# Side-chain changes in a minibinder against a 4-fold beta flower domain-containing protein

The site on this target, a 4-fold beta flower domain-containing protein from Alphaproteobacteria, posed a mixed chemical problem. Its helices presented aromatic side chains, while its loops carried several acidic ones, so a binder had to accommodate nonpolar and charged surfaces together.

Target sequence: MAMYVYSTEGEPIGFLFETCIYDLEGTPLGRIVGSRVHRIDGSYAGEWFKEMVVDRPTARPRSIPPIVAPEPRTPPGTGTRRRVVVDYGYADSFQRLYEVTAFSQAAE

Starting minibinder, 89 residues: GINLSDAEQRTLARYVQFMLRMFRRRLKRYSGSRKLAGYAAEAIAILEQMLPLAEGENTSENQQKLFILFKRNKRVRARFEAQLRREAQ

This is the structural model for those sequences.
Amino acid sequence: MAMYVYSTEGEPIGFLFETCIYDLEGTPLGRIVGSRVHRIDGSYAGEWFKEMVVDRPTARPRSIPPIVAPEPRTPPGTGTRRRVVVDYGYADSFQRLYEVTAFSQAAE
Amino acid sequence: GINLSDAEQRTLARYVQFMLRMFRRRLKRYSGSRKLAGYAAEAIAILEQMLPLAEGENTSENQQKLFILFKRNKRVRARFEAQLRREAQ
């Protein structure tokens, strides 16, 4: 069963099927392992929290080996709705699933 | 220096497209806040400069321009997000 992934502003921005996160067009972006979210290349992107990908201050980033990207998937249903926002104080890091690691690291 | 492969530049184009969609929604949604709308418009302007570079020829010159714009956009995004938290309180 697929479920939407939301931004910290309540916008649906992707979906989760099994352990893999996809964009709304069905392209695989990454995978959840425990509380951690990883890009396809295995690098750390953030923490899985309340159907979001966030930056948590207490996180211990780790990398994993590159994963085999799953096949593209049809997104769940039609009609995406914004959800009610609760501010947990975490920064949104979903965009890290799209980031080129070398570019982001050089910018630090 | 930075040397992106063709695949990495295509990934950067997808990043820019995602960020444009996000900030266009933000501009529309937060049009009632002068500061938030200002930061969103600034982010959009930067991303619009990035998109043709990311979709164009994969040259060292284009990668350097993209890197400069990426850093500027990251700063504008941080300002938007900080302001959003202030206005949510």

Structures and outcomes were computed rather than measured, with each effect taken from a comparison of predicted interfaces. Every change was made in the binder, and each variant was compared with its parent sequence, the best design up to that point.

(1) For glutamine 49 to arginine, the predicted verdict was neutral. Neither side chain made a steady contact with the target from this position in helix 2. Binder Leu84 lost its contact with target Glu9 at no evident cost, and the parent sequence was kept.

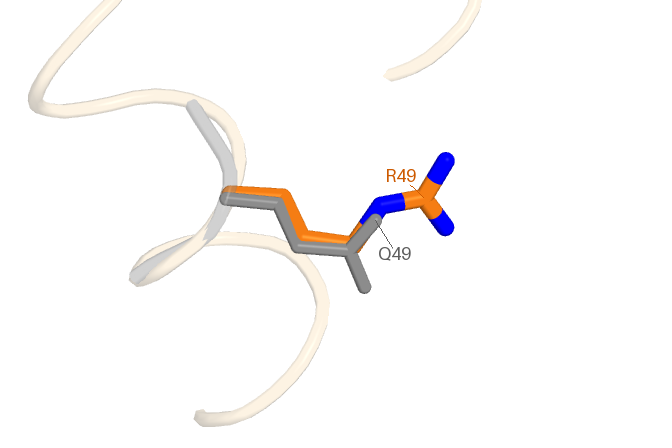
Glutamine 49 to arginine, with the old side chain gray and the new one orange; target residues, blue in the close-ups, were too distant to draw here. Only one of the repeated predictions is pictured each time, with dashes for its possible hydrogen bonds; a bond that most other predictions lack is treated as absent in the text.

(2) In the leucine 84 to lysine variant, binding was predicted to be stronger than in the parent sequence. Leucine in helix 3 had rested against target Glu9, whereas lysine formed a salt bridge with it. Pairing the carboxylate with a positive charge probably helped, as may a new salt bridge between binder Arg26 and target Asp92, although binder Arg29 lost its hydrogen bond to the Glu9 backbone. This variant became the parent sequence.

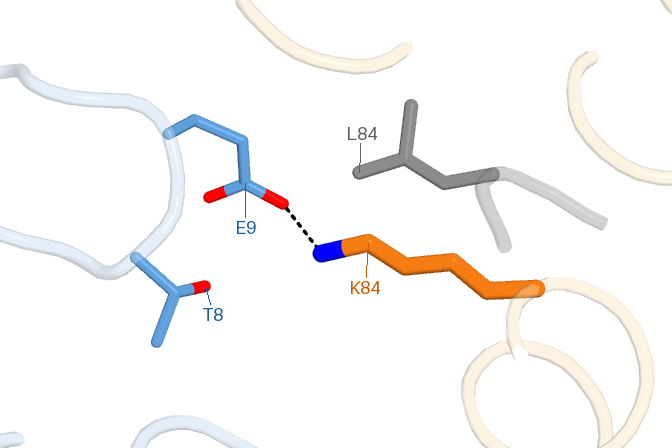
Leucine 84 to lysine, with target Thr8 and Glu9.

(3) With leucine 66 changed to threonine, the modelled interface became neither stronger nor weaker. Both residues touched target Phe103 from helix 3, suggesting that this contact did not need the full bulk of leucine. The change was not kept.

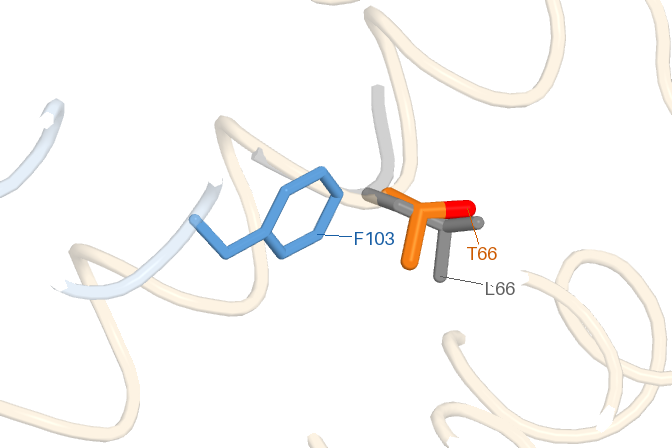
Leucine 66 to threonine, with target Phe103.

(4) Leucine 12 to glutamate amounted to a neutral change in the prediction. Glutamate in helix 1 lay against target Phe103 as leucine had, perhaps through its methylene groups, while binder Lys71 lost contact with target Ala107. Leucine was retained.

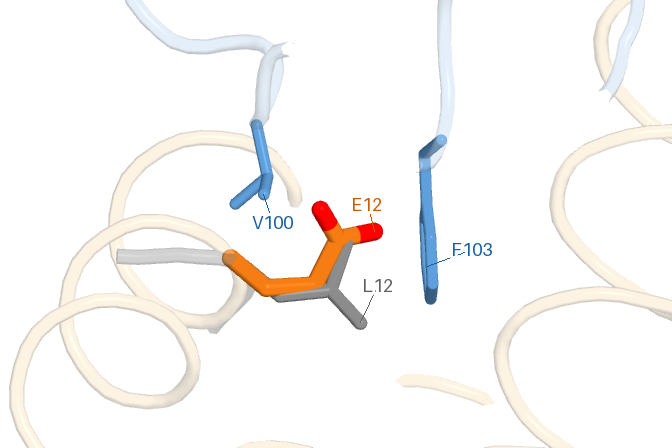
Leucine 12 to glutamate, with target Val100 and Phe103.

(5) When the binder took on the change of arginine 26 to valine, the predicted result was a loss of binding. Arginine had reached from helix 1 to form salt bridges with target Glu9 and Asp92, whereas valine made no steady contact. A short, nonpolar, branched residue apparently suited this polar setting poorly, even though binder Arg29 gained a salt bridge with Glu9. The change was rejected.

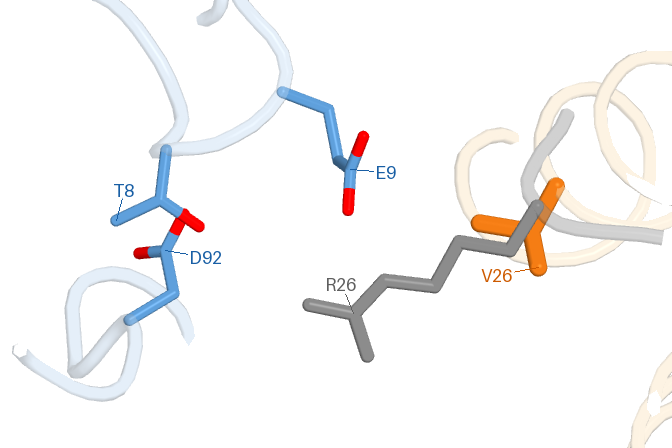
Arginine 26 to valine, with target Thr8, Glu9 and Asp92.

(6) Relative to the parent sequence, leucine 66 to alanine strengthened the predicted association. Alanine touched target Phe103 just as leucine had, so the contacts did not explain the gain. Since threonine had been neutral, a side chain that was both very small and nonpolar may have fitted best beside the ring. Ala66 joined Lys84 in the parent sequence.

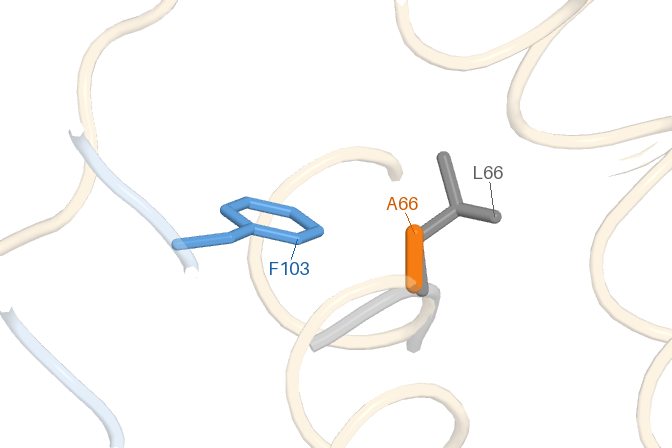
Leucine 66 to alanine, with target Phe103.

(7) For alanine 13 to arginine, the computed verdict was neutral. Neither residue at this helix 1 position engaged the target steadily. Elsewhere, binder Lys84 gained a hydrogen bond to target Thr8, while binder Glu81 approached the like charge of target Asp92. The change was set aside.

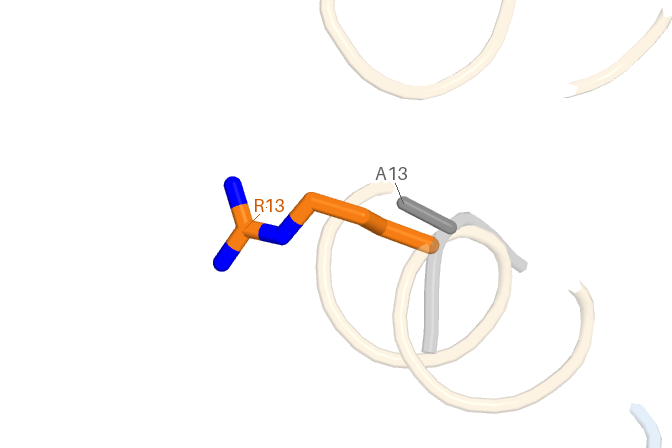
Alanine 13 to arginine, with no target residue near enough to draw.

(8) In the arginine 14 to lysine variant, predicted binding was as strong as in the parent sequence. Both side chains lay against target Tyr98 from helix 1, consistent with their shared long, positively charged character. Arginine was retained.

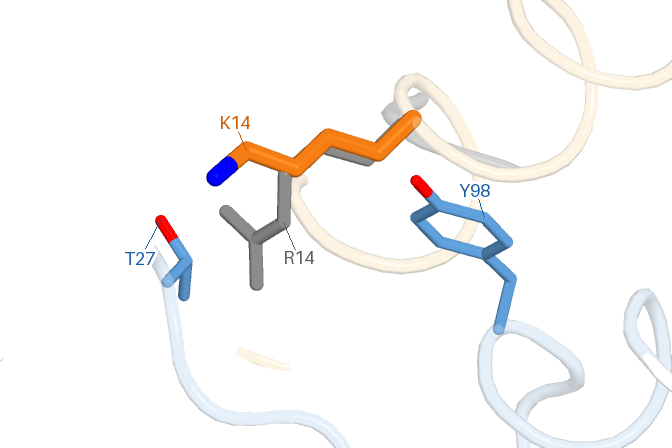
Arginine 14 to lysine, with target Thr27 and Tyr98.

(9) With alanine 78 changed to arginine, the computed interface neither gained nor lost strength. This helix 3 position had no steady target contact before or after, so the added charge found no partner across the interface. The parent sequence stood.

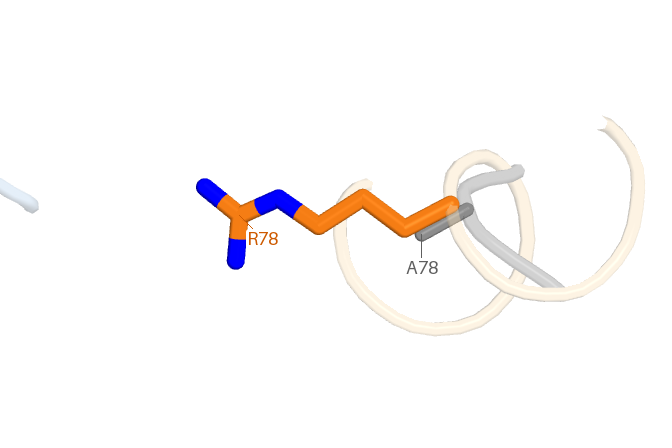
Alanine 78 to arginine, with no target residue near enough to draw.

(10) Phenylalanine 18 to glutamine was a predicted setback. From helix 1, phenylalanine had contacted target Ile13, Phe94, Gln95 and Tyr98, of which glutamine kept only Tyr98. The smaller, polar amide probably could not replace an aromatic ring in this largely hydrophobic cluster. Other losses included the contact of binder Arg14 with target Tyr98 and the salt bridge from binder Arg26 to target Asp92. The change was rejected.

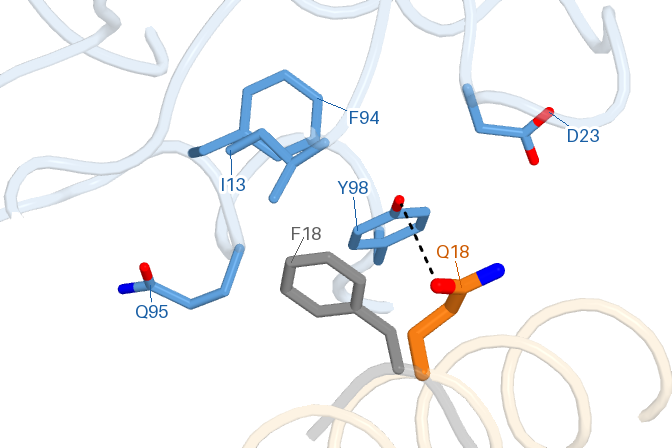
Phenylalanine 18 to glutamine, with target Ile13, Asp23, Phe94, Gln95 and Tyr98.

(11) When the binder took on phenylalanine 23 to tyrosine, no change in binding was predicted. Neither ring made steady contact with the target from helix 1. Shifts elsewhere, including a new contact between binder Met22 and target Asp92 and a lost salt bridge between binder Arg77 and target Glu99, had no evident net effect. Phenylalanine was retained.

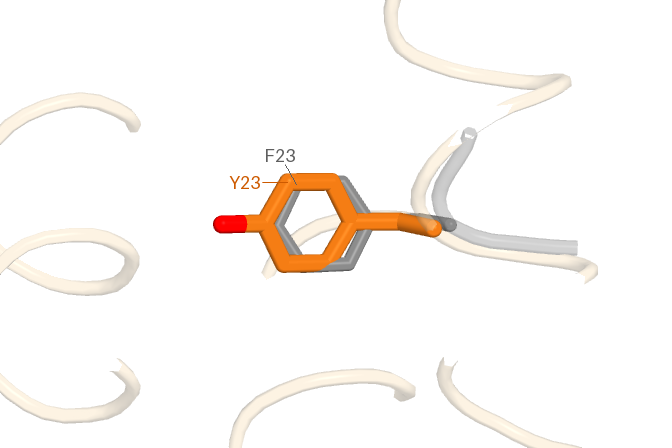
Phenylalanine 23 to tyrosine, with no target residue near enough to draw.

(12) Relative to the parent sequence, arginine 26 to aspartate did not alter the predicted association. The salt bridges to target Glu9 and Asp92 disappeared, and aspartate placed a like charge near Glu9. Rearrangements may have compensated: binder Lys74 replaced Arg77 as the partner of target Glu99, and Arg77 hydrogen-bonded to the Asp92 backbone. Lost salt bridges alone therefore seemed insufficient to explain the valine result, which may also have reflected polarity, shape or the earlier parent sequence. Arginine was retained.

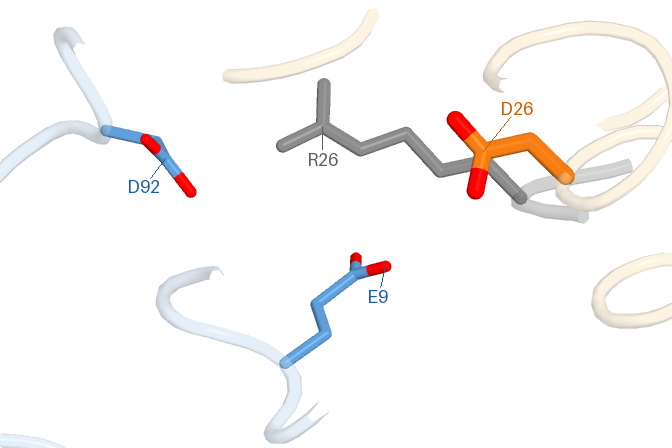
Arginine 26 to aspartate, with target Glu9 and Asp92.

(13) For valine 16 to alanine, the predicted verdict was a gain. Neither residue contacted the target steadily, so the effect was presumably indirect. Alanine favors helical structure more than valine does and may have helped helix 1 settle. Binder Lys74 and Arg77 switched partners as they had in the neutral variant 12, so those contacts alone did not explain the gain. Ala16 was carried into the parent sequence.

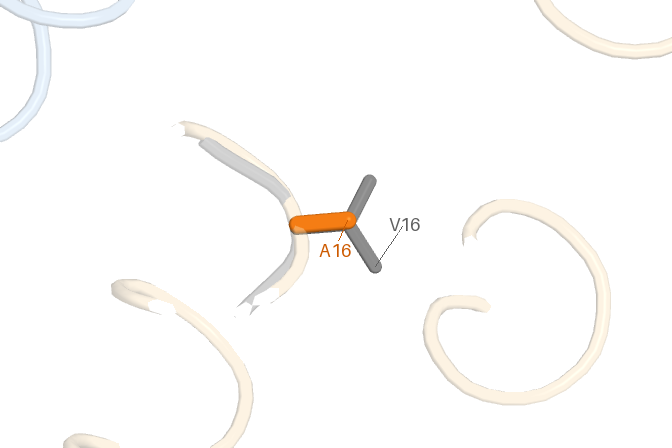
Valine 16 to alanine, with no target residue near enough to draw.

(14) In the glutamine 63 to asparagine variant, modelled binding matched that of the parent sequence. Both amides only grazed target Phe103 from helix 3, so shortening the side chain probably gave up little. Binder Ile2 lost contact with target Ala106, and the change was not kept.

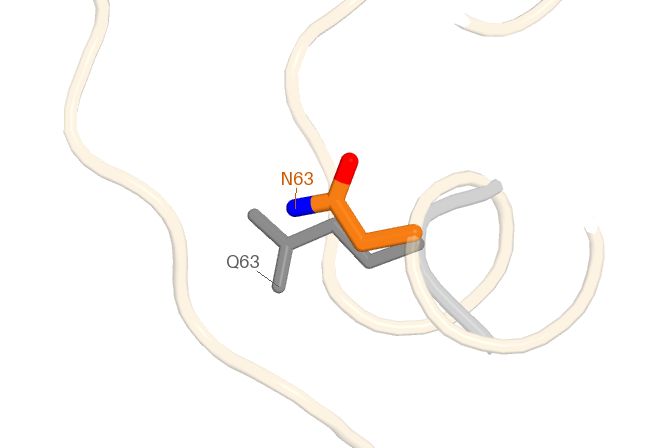
Glutamine 63 to asparagine, with no target residue near enough to draw.

(15) With arginine 25 changed to lysine, the predicted interface became neither stronger nor weaker. Lysine in helix 1 preserved both the packing and the salt bridge with target Glu11, suggesting that either positive side chain could serve. The parent sequence stood.

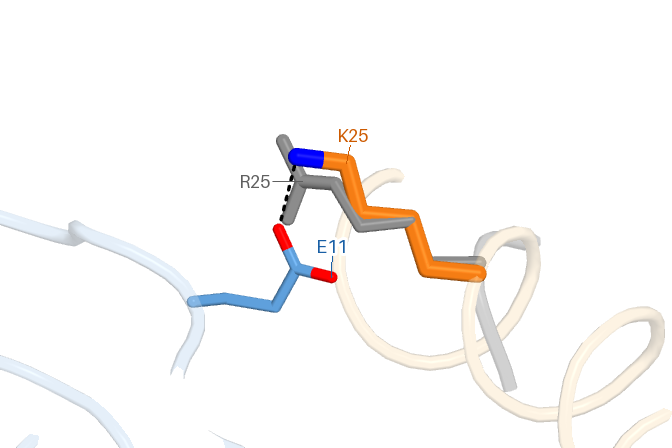
Arginine 25 to lysine, with target Glu11.

(16) Leucine 12 to valine was computed to be a neutral change. Valine maintained the contact with target Phe103, while binder Ile2 lost its contact with target Ala106. Together with the glutamate variant, this suggested a position tolerant of differences in both size and charge. Leucine was retained.

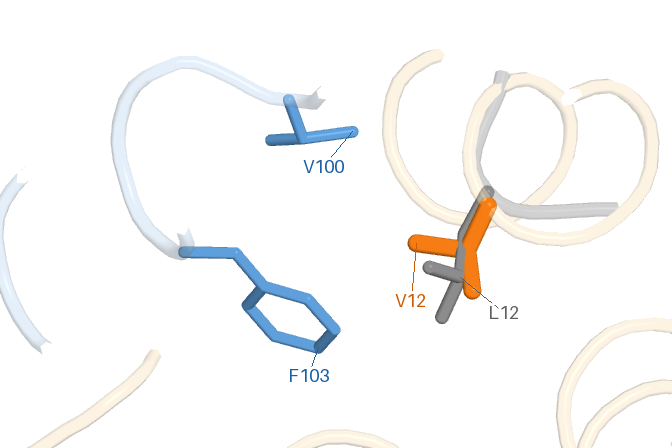
Leucine 12 to valine, with target Val100 and Phe103.

The best design combined leucine 84 to lysine, leucine 66 to alanine and valine 16 to alanine. It ranked far above the starting design in the predictions, and its interface was modelled with confidence.

Final sequence: GINLSDAEQRTLARYAQFMLRMFRRRLKRYSGSRKLAGYAAEAIAILEQMLPLAEGENTSENQQKAFILFKRNKRVRARFEAQKRREAQ

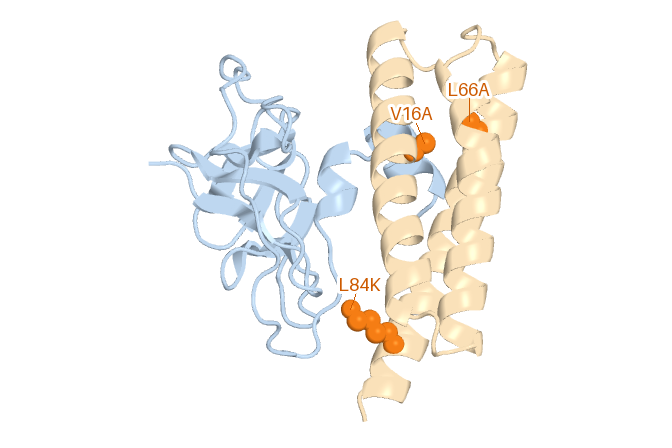
The whole final complex, with the target pale blue, the binder pale orange and the side chains that differ from the start shown as orange spheres.

On the nonpolar part of the site, the predictions favored phenylalanine at binder position 18, against target Ile13, Phe94, Gln95 and Tyr98, and a small alanine at position 66, beside target Phe103. Binder Ile2, Leu4, Phe67 and Phe70 also surrounded Phe103, and binder Tyr15 lay against Tyr98, but these positions were not varied. Away from direct contact, alanine was preferred to valine at position 16.

At the acidic loops, the predictions favored lysine over leucine at binder position 84, opposite target Glu9, and accepted either arginine or lysine at position 25, opposite target Glu11. Position 26 accommodated arginine or aspartate, suggesting a preference for a polar side chain more than for a particular charge. Arginines added at positions without target contact brought no predicted benefit, and the changes to avoid were valine at position 26 and a polar amide in place of the ring at position 18.